# Redesigning a nanobody against an Actinomyces DUF3558 protein

The target is a DUF3558 domain-containing protein from Actinomyces.

Target sequence: MTSAGCGLIGGSDDPTRAPSTPLADVTICGVFPNQELQETLGFNTYWYDYITGPTSNVETGESGYRYSCDIDSDSSPFGLLNIDYGIRTNLNTGYGLVEFDDIPVEYPDTAREVTFEGVEGEGWAWTDSVDIYVAWRYNDTQVLLARLTYWGPEEGLDEQVEKFHAILEPALAQIPELASATPTHVTVPSPTPEAEDTASSTDD

Starting nanobody, numbered sequentially along the chain: QLQLVESGGGLVQAGGSMRLSCAASGSFDVILTGWHRQAPGKQRELVAAIIRDRTYYDDSVKGRFTISRDNTKNTVYLQMNSLKVEDTAVYYCARRLRNEGGVDYWGQGTQVTVSS

Predicted starting complex, target first:
Amino acid sequence: MTSAGCGLIGGSDDPTRAPSTPLADVTICGVFPNQELQETLGFNTYWYDYITGPTSNVETGESGYRYSCDIDSDSSPFGLLNIDYGIRTNLNTGYGLVEFDDIPVEYPDTAREVTFEGVEGEGWAWTDSVDIYVAWRYNDTQVLLARLTYWGPEEGLDEQVEKFHAILEPALAQIPELASATPTHVTVPSPTPEAEDTASSTDD
Amino acid sequence: QLQLVESGGGLVQAGGSMRLSCAASGSFDVILTGWHRQAPGKQRELVAAIIRDRTYYDDSVKGRFTISRDNTKNTVYLQMNSLKVEDTAVYYCARRLRNEGGVDYWGQGTQVTVSS
């Protein structure tokens, strides 16, 4: 087993970044109660972005809907939560494409089947380096990949997988309907017109 | 399309120092930059990463390597001190862009060779 997933959260080399301000938003990415992210994952969410709307499978041209969510938290031990849902038969894990049915072959040491109460389909959870993954196949063409970047101690990793499962369970039921509703693109905080959407240098 | 260029690799004696750079073309919102390495015959492994103000280091390099960022140059650096022969590898940077569904973009790599 390679040395992965056990991280030490350190300070930034970017002295111009202002401290995070926790968002007051009740719901993050249209599906996650902000309070549940904080209580279950310990997230101090200060930025998120999500997109819904029409899409097509680039391989087949089949039409459908997508949902994508990116959540930044500056709370230790987590960094990022990413979700992608759409029309496809493979998964883009950031390190390459993996077929859904090949997950246990590609990740034999950590892959396990998962289920979500009240959600039809089939799924896998696994870990790779600092990432915890959950894939869910609603049917032959609608697939979701969720990725949680966990930088805490390795001995806490199994607990974080269970917490991630708990956060995803109510969201997985909602995401297909949200994807097909009115097309949406939300970034919070909103980007500025001058492309200064992060904390900027001041006299702090 | 995002293009990443690593530089700064080369030959160094054990105990020495080296600084790698990962420069990006274009103006993109980057969530995460990670430095990975691949030694001959081994799997690619994450060495260090930076997300905004937070950093991660693999235990094998903690205390010896420092990742940093210069937003004005759209460049991320890896300062490597107290280098060991086992740090010999091709070093790659990867960046994850906002709202790209978790896709990472990779540079072509830069060779670091540490001689005894």

Nothing here is measured experimentally; both the structures and the effects on binding are computational predictions.

## Round 1

The first replacements are p.Leu32Val in CDR1, p.Asp53Thr in CDR2 and p.Arg96Gly in CDR3. Leu32 rests on target Leu80, Asp53 pairs with target Arg17, and Arg96 lies against target Leu80 and Arg147 while hydrogen-bonding to Asn82.

The variant is predicted to bind far more weakly than the starting design, which stays. No reliable pose emerges, though shortening two side chains around target Leu80 could plausibly leave a hollow.

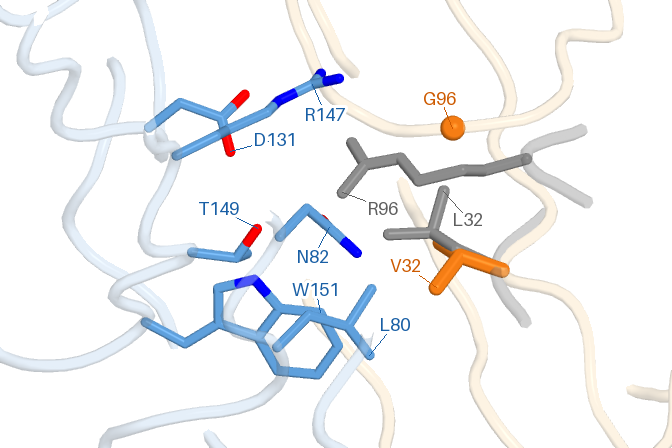
Close-up of p.Arg96Gly and p.Leu32Val laid onto the starting pose, with old side chains gray, new ones orange, and target residues including Leu80, Asn82 and Arg147 blue. The close-ups each come from a single predicted structure, whose polar contacts are dashed; the text counts only contacts that most of the models share.

## Round 2

Next come p.Ile31Phe in CDR1 and p.Asn99Gly in CDR3. Ile31 touches target Leu80, and the Asn99 backbone hydrogen-bonds to target Asp70.

With these, the binder is expected to hold the target more avidly, and this becomes the best design so far. In a shifted pose, Phe31 spans target Trp47, Asp72 and Leu80, while Gly99 keeps the backbone bond. The ring may cover these strands more fully, or glycine may help the loop settle; the two effects cannot be separated.

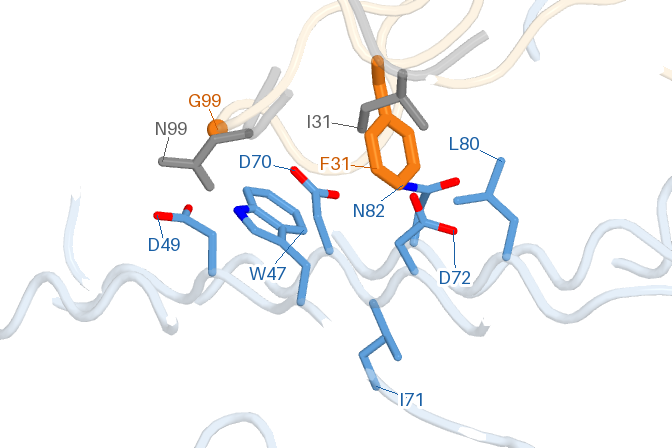
The sites of p.Ile31Phe and p.Asn99Gly, with target Trp47, Asp70, Asp72 and Leu80.

## Round 3

This round pairs p.Thr55Tyr in CDR2 with p.Gly101Thr in CDR3. Thr55 has no lasting contact, and Gly101 skims the target strands Ser68 to Asp70 and Asn82 to Asp84.

Per the model, binding moves downward, and neither is kept. Tyr55 reaches target Asp14, and Thr101 hydrogen-bonds to target Asp70 and the Ile83 backbone. However, binder Arg98 loses its salt bridge to target Asp72, and binder Gly102 its bond to target Arg147. A side chain at 101 may gain contacts by displacing its neighbours.

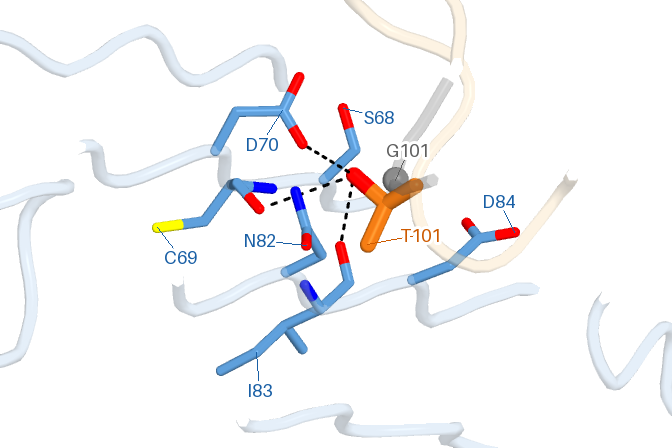
A view of p.Gly101Thr beside target Asp70, Asn82, Ile83 and Asp84.

## Round 4

Three CDR3 glycines change together: p.Gly99Arg, p.Gly101Met and p.Gly102Tyr. The backbones of Gly99 and Gly102 bond to target Asp70 and Arg147 respectively, and Gly101 lies lightly over the strands.

In this variant, the computed association is far weaker than in the best design so far, so the glycines stay. The model finds no dependable placement. My guess is that a loop approaching through its backbone has no room for so much bulk.

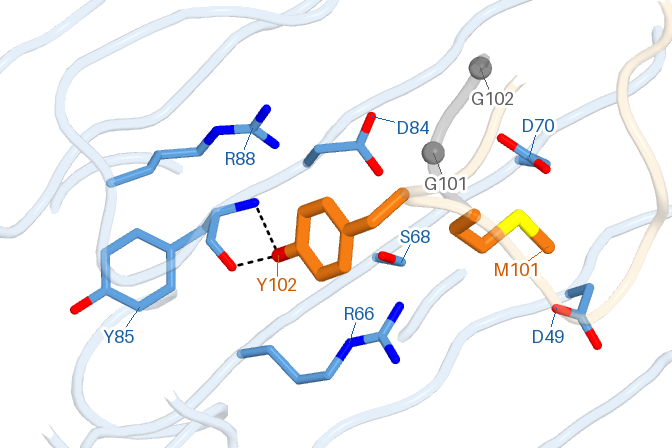
The replacements p.Gly101Met and p.Gly102Tyr, with target Ser68, Asp70, Asp84 and Arg88.

## Round 5

Here p.Phe31Arg accompanies p.Tyr56Lys in CDR2. Phe31 covers target Trp47, Asp72 and Leu80, and Tyr56 leans on target Trp151.

The model suggests that affinity stays about where it was, and the pair is not adopted. Arg31 forms salt bridges with target Asp70 and Asp72, and Lys56 still meets Trp151. Losses elsewhere may offset the new bridges: binder Arg54 leaves target Asp74 and Phe78, and binder Arg96 loses its bond to target Asn82.

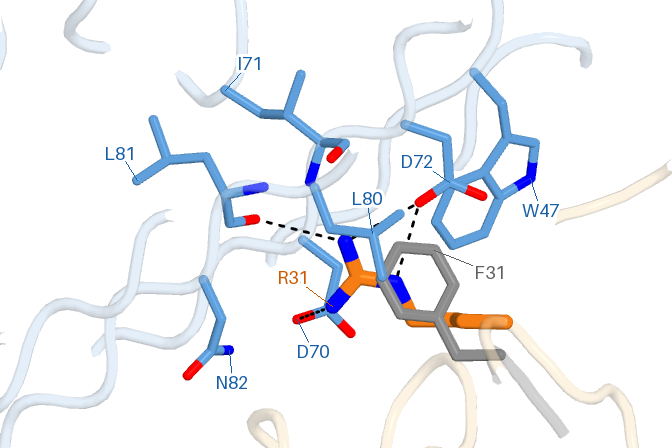
Close-up of p.Phe31Arg among target Trp47, Asp70, Asp72 and Leu80.

## Round 6

The replacements are p.Arg52Val in CDR2, with p.Arg98Asn and p.Gly101Val in CDR3. Arg52 lies against target Tyr46 and hydrogen-bonds to it, Arg98 rests on target Trp47 and pairs with Asp72, and Gly101 grazes the strands.

This variant is expected to show much weaker binding than the best design so far and is dropped. Val52 scarcely reaches Tyr46, and Asn98 keeps Trp47 without the salt bridge. Val101 presses on target Asn82 to Asp84, while binder Gly102 again loses target Arg147. Removing two positive charges from beside an acidic surface probably compounds the disturbance of the loop.

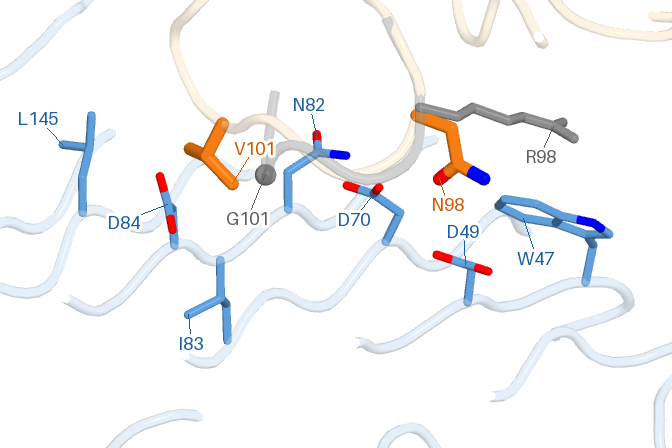
The sites of p.Gly101Val and p.Arg98Asn, with target Trp47, Asp70, Asn82 and Asp84.

## Round 7

Now p.Phe31Arg and p.Tyr56Lys return, joined by p.Gly102Ser. Phe31 sits on target Trp47, Asp72 and Leu80, Tyr56 on target Trp151, and the Gly102 backbone bonds to target Arg147.

As modelled, the binder may well hold the target just as before, and the best design so far is unchanged. Arg31 again bridges target Asp70 and Asp72, while Ser102 keeps the backbone bond and adds hydrogen bonds to target Asp84. Comparison with round 5 suggests that serine fits here but brings no clear benefit.

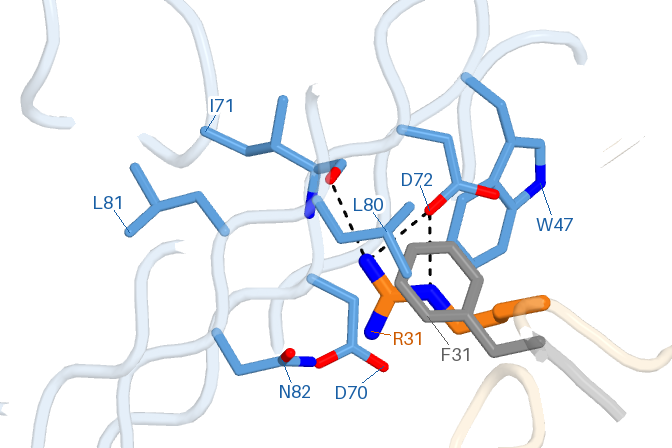
A view of p.Phe31Arg with target Asp70, Asp72, Leu80 and Asn82.

## Round 8

The two aromatic positions now take p.Phe31Met and p.Tyr56Leu. The outgoing rings contact target Trp47, Asp72 and Leu80 from position 31, and target Trp151 from position 56.

Per the model, binding moves upward, and both are carried forward. Met31 lies across target Asp70 and Leu80, Leu56 touches target Phe78 as well as Trp151, and the shifted pose brings binder Val103 onto target Asn92. These nonaromatic side chains may fit the surface more easily, though either could account for the gain.

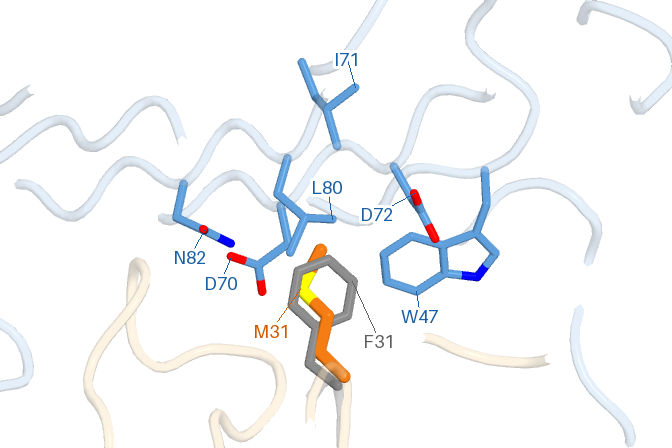
The replacement p.Phe31Met beside target Trp47, Asp70, Asp72 and Leu80.

## Round 9

This round combines p.Phe28Ser in CDR1 with p.Arg54Met and p.Leu56Lys in CDR2. Phe28 has no steady partner. Arg54 pairs with target Asp74 but sits against the like-charged target Arg17, and Leu56 contacts target Phe78 and Trp151.

In this variant, the predicted association is stronger, making it the best design so far. Met54 settles on target Pro77 and Trp151, while Lys56 lies along Trp151 and hydrogen-bonds to the target Ser129 backbone. Binder Arg52 gains a bond to the target Ser73 backbone, and Ser28 stays unengaged. Relieved repulsion and better packing around the tryptophan are both plausible contributors.

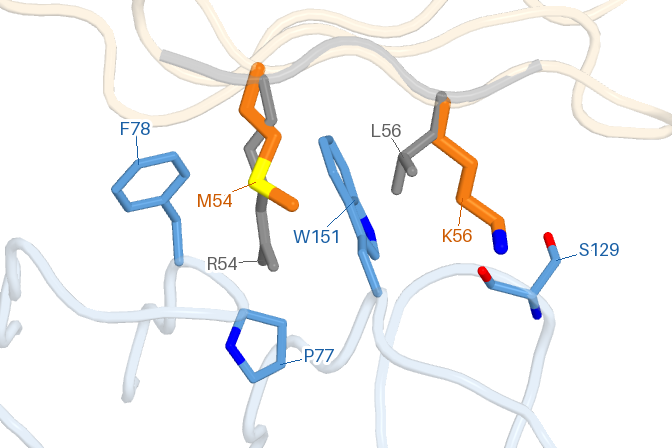
Close-up of p.Arg54Met and p.Leu56Lys, the old binder laid onto the new pose, with target Pro77, Phe78, Ser129 and Trp151.

## Round 10

Next are p.Met31Arg, p.Met54Arg and, in CDR3, p.Val103Tyr. Met31 now covers target Asp70, Asp72 and Leu80, Met54 rests on target Pro77 and Trp151, and Val103 only brushes target Asn92.

The model suggests that these leave affinity lower than before, so they are set aside. Arg31 bridges both aspartates and Tyr103 meets Asn92, but Arg54 turns to target Asp74, and binder Arg52 loses target Asp72 and Ser73. The cost may lie in the abandoned hydrophobic patch, or in arginines competing for Asp72.

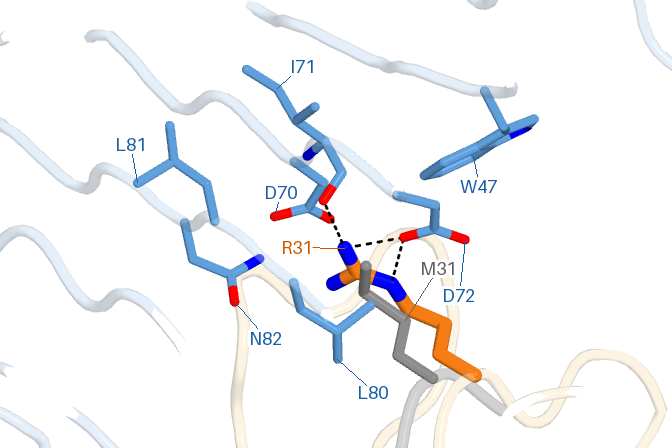
The site of p.Met31Arg, with target Asp70, Ile71, Asp72 and Leu80.

## Round 11

The pair here is p.Ile51Leu in CDR2 and p.Glu100Gln in CDR3. Ile51 nestles among target Leu80, Thr149 and Trp151, and the Glu100 backbone bonds to target Asp70.

The variant is predicted to show weaker binding than the best design so far and is not kept. Leu51 trades target Thr149 for Gly79, Gln100 retains the backbone bond, and binder Arg96 loses target Asn82. Isoleucine's branching may suit this spot better, but the contacts do not settle the cause.

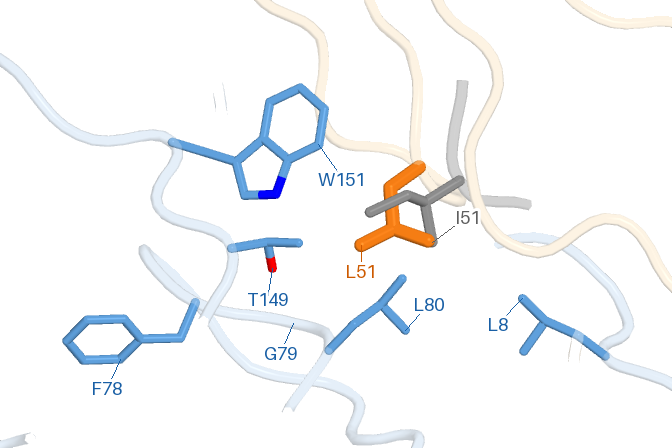
A view of p.Ile51Leu among target Gly79, Leu80, Thr149 and Trp151.

## Round 12

This round makes p.Ala49Ile and p.Arg52Leu in CDR2, with p.Gly99Asp in CDR3. Ala49 touches target Trp151, Arg52 engages target Tyr46, Asp72 and Ser73, and the Gly99 backbone bonds to target Asp70.

With these, the binder is expected to hold the target far less avidly, and all are discarded. There is no trustworthy pose to inspect. On chemistry alone, removing an arginine and adding a carboxylate near the target's aspartates looks unfavorable.

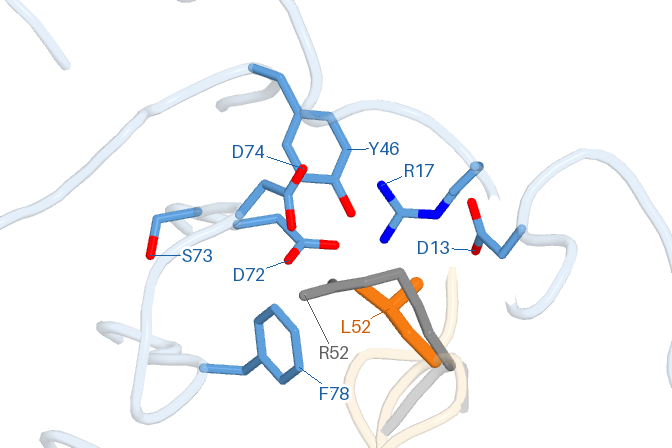
The replacement p.Arg52Leu laid onto the earlier pose, with target Tyr46, Asp72, Ser73 and Asp74.

## Round 13

At the end of CDR3 come p.Val103Ile and p.Asp104Tyr. Val103 brushes target Asn92, and Asp104 forms a salt bridge with target Arg147.

Modelled binding moves downward relative to the best design so far, which stands. Ile103 remains peripheral, while Tyr104 rests on target Gly94 with no charge to offer Arg147. The lost bridge is the likelier cause, especially as the aspartate may soften the repulsion between target Arg147 and binder Arg96.

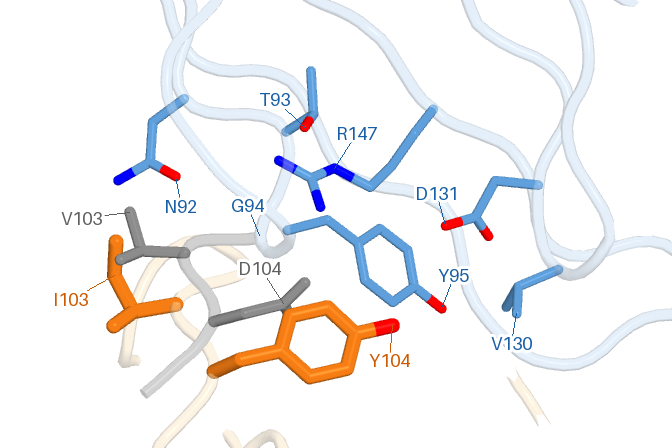
Close-up of p.Asp104Tyr and p.Val103Ile with target Asn92, Gly94 and Arg147.

## Round 14

In CDR2, p.Ala49Tyr is tried with p.Arg52Leu. Ala49 abuts target Trp151, and Arg52 hydrogen-bonds to target Tyr46 and Ser73 while pairing with Asp72.

In this variant, the computed association is far weaker than in the best design so far, and neither is retained. Tyr49 reaches target Val130 and Trp151, but Leu52 merely touches target Asp74. Leucine cannot reproduce the arginine's polar network, which probably matters, although bulk at 49 may also move the pose.

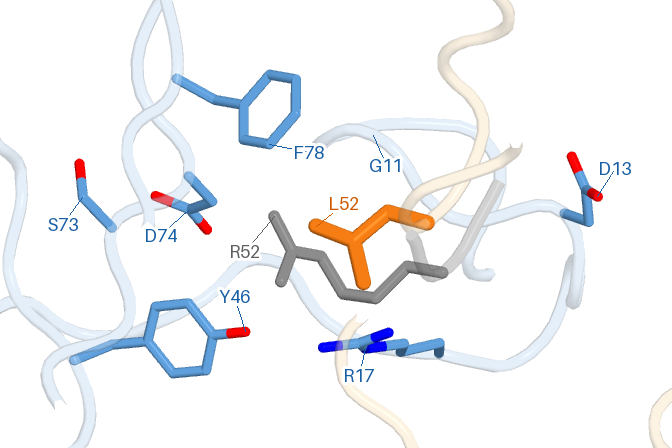
The site of p.Arg52Leu, with target Tyr46, Ser73, Asp74 and Phe78.

## Round 15

Two CDR3 charges change through p.Arg96Ile and p.Asp104Gln. Arg96 bonds to target Asn82 and pairs with target Asp131, close to target Arg147, the partner of Asp104.

The model suggests that affinity ends up lower, so both charges stay. Ile96 lies against Arg147, and Gln104 makes only glancing contacts. Removing the repulsion between the arginines apparently fails to repay the lost salt bridges and hydrogen bond.

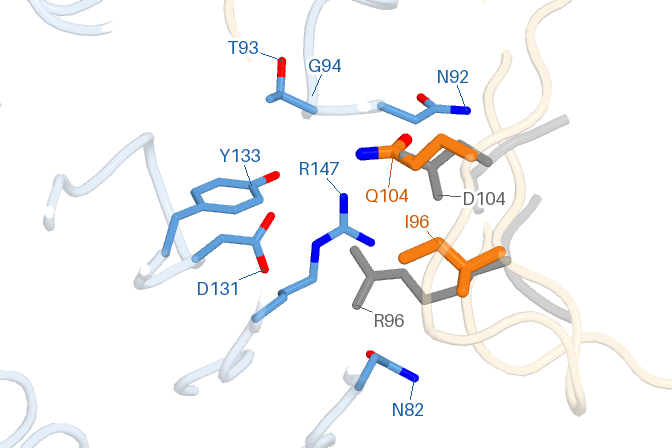
A view of p.Arg96Ile and p.Asp104Gln with target Asn82, Asp131 and Arg147.

## Round 16

Also in CDR3 are p.Arg98Ile and p.Asp104Thr. Arg98 lies on target Trp47 and pairs with Asp72, while Asp104 pairs with target Arg147.

This variant is expected to show far weaker binding than the best design so far and is dropped. Ile98 contacts target Trp47 and Asp49, Thr104 hardly reaches the target, and binder Glu100 loses its backbone bond to target Asp70. The loop seems to need the charged anchors flanking its glycine-rich stretch.

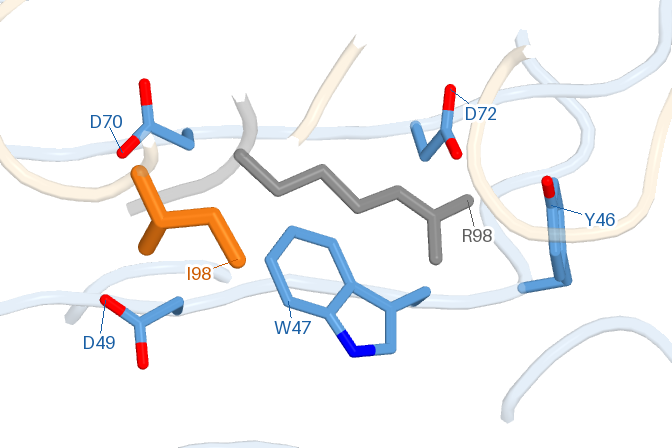
The replacement p.Arg98Ile beside target Trp47, Asp49 and Asp72.

## Round 17

The replacements are p.Leu32Ile, p.Arg96Tyr and p.Gly101Ser. Leu32 rests on target Leu80, Arg96 engages target Asn82 and Asp131, and the Gly101 backbone now bonds to target Asp70.

With these, the binder is predicted to hold the target much less avidly, and none is adopted. No convincing pose is found, so crowding at 101 and the loss of Arg96's polar partners remain conjectures.

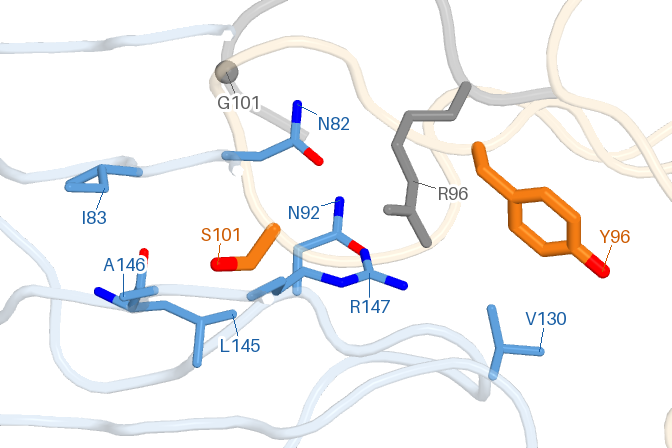
Close-up of p.Gly101Ser and p.Arg96Tyr laid onto the earlier pose, with target Asn82, Ile83 and Arg147.

## Round 18

Here p.Gly101Lys is paired with p.Gly102Asp. Both glycines bond through their backbones to target Asp70, and Gly102 also to target Arg147.

Per the model, binding moves sharply downward, and the best design so far stands. Lys101 pairs with target Asp70 and Asp102 with target Arg88, but Asp102 also sits near the like-charged target Asp84. The original backbone bonds are gone, suggesting that new salt bridges are a poor substitute for the loop's close approach.

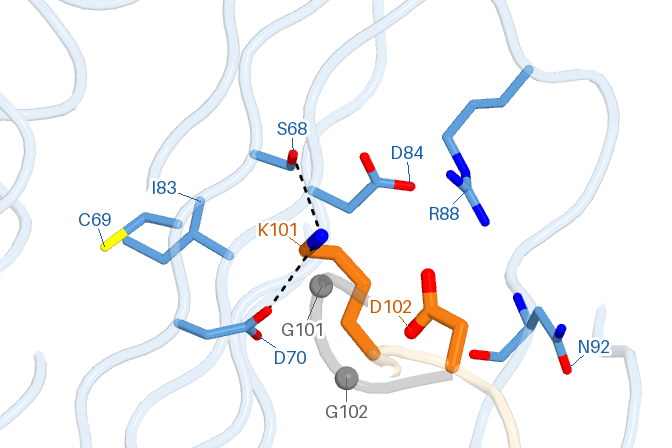
The sites of p.Gly101Lys and p.Gly102Asp, with target Asp70, Asp84, Arg88 and Asn92.

## What this target wants from a binder

The overall best is the round 9 design, predicted to bind far better than the start. Relative to that sequence, it carries p.Phe28Ser, p.Ile31Met, p.Arg54Met, p.Tyr56Lys and p.Asn99Gly.

Final sequence: QLQLVESGGGLVQAGGSMRLSCAASGSSDVMLTGWHRQAPGKQRELVAAIIRDMTKYDDSVKGRFTISRDNTKNTVYLQMNSLKVEDTAVYYCARRLRGEGGVDYWGQGTQVTVSS

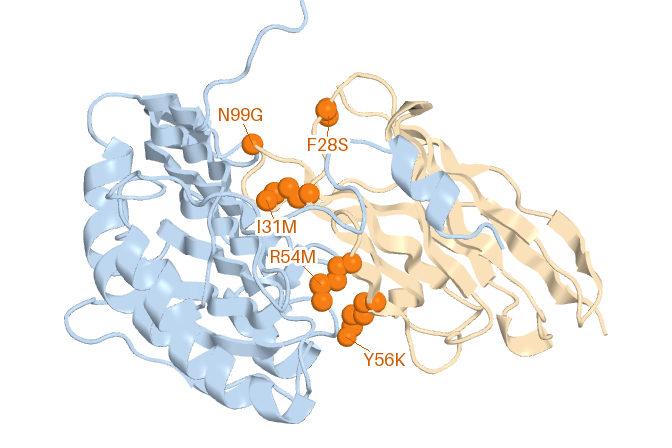
The whole final complex, with the target pale blue, the binder pale orange, and side chains that differ from the start as orange spheres.

The predictions favor a hydrophobic cover over target Leu80 and Trp151, supplied by binder Met31, Leu32, Ala49, Ile51 and Met54, with Lys56 adding packing and a hydrogen bond. Around it they favor matched charges: binder Arg52 and Arg98 on target Tyr46 and Trp47 beside Asp72, binder Arg96 toward target Asn82 and Asp131, and binder Asp104 against target Arg147. In CDR3 they favor glycines at 99, 101 and 102, which bring the backbone up to target Asp70, though serine at 102 is tolerated in an earlier design.

Because the replacements come in groups, individual preferences remain inferences. With that caution, the predictions argue against neutralizing the charged anchors, enlarging binder position 49, or putting a side chain at 101 or a bulky or acidic one at 102. They also give no reason to seek extra salt bridges with arginine at 31, where new contacts come with losses elsewhere.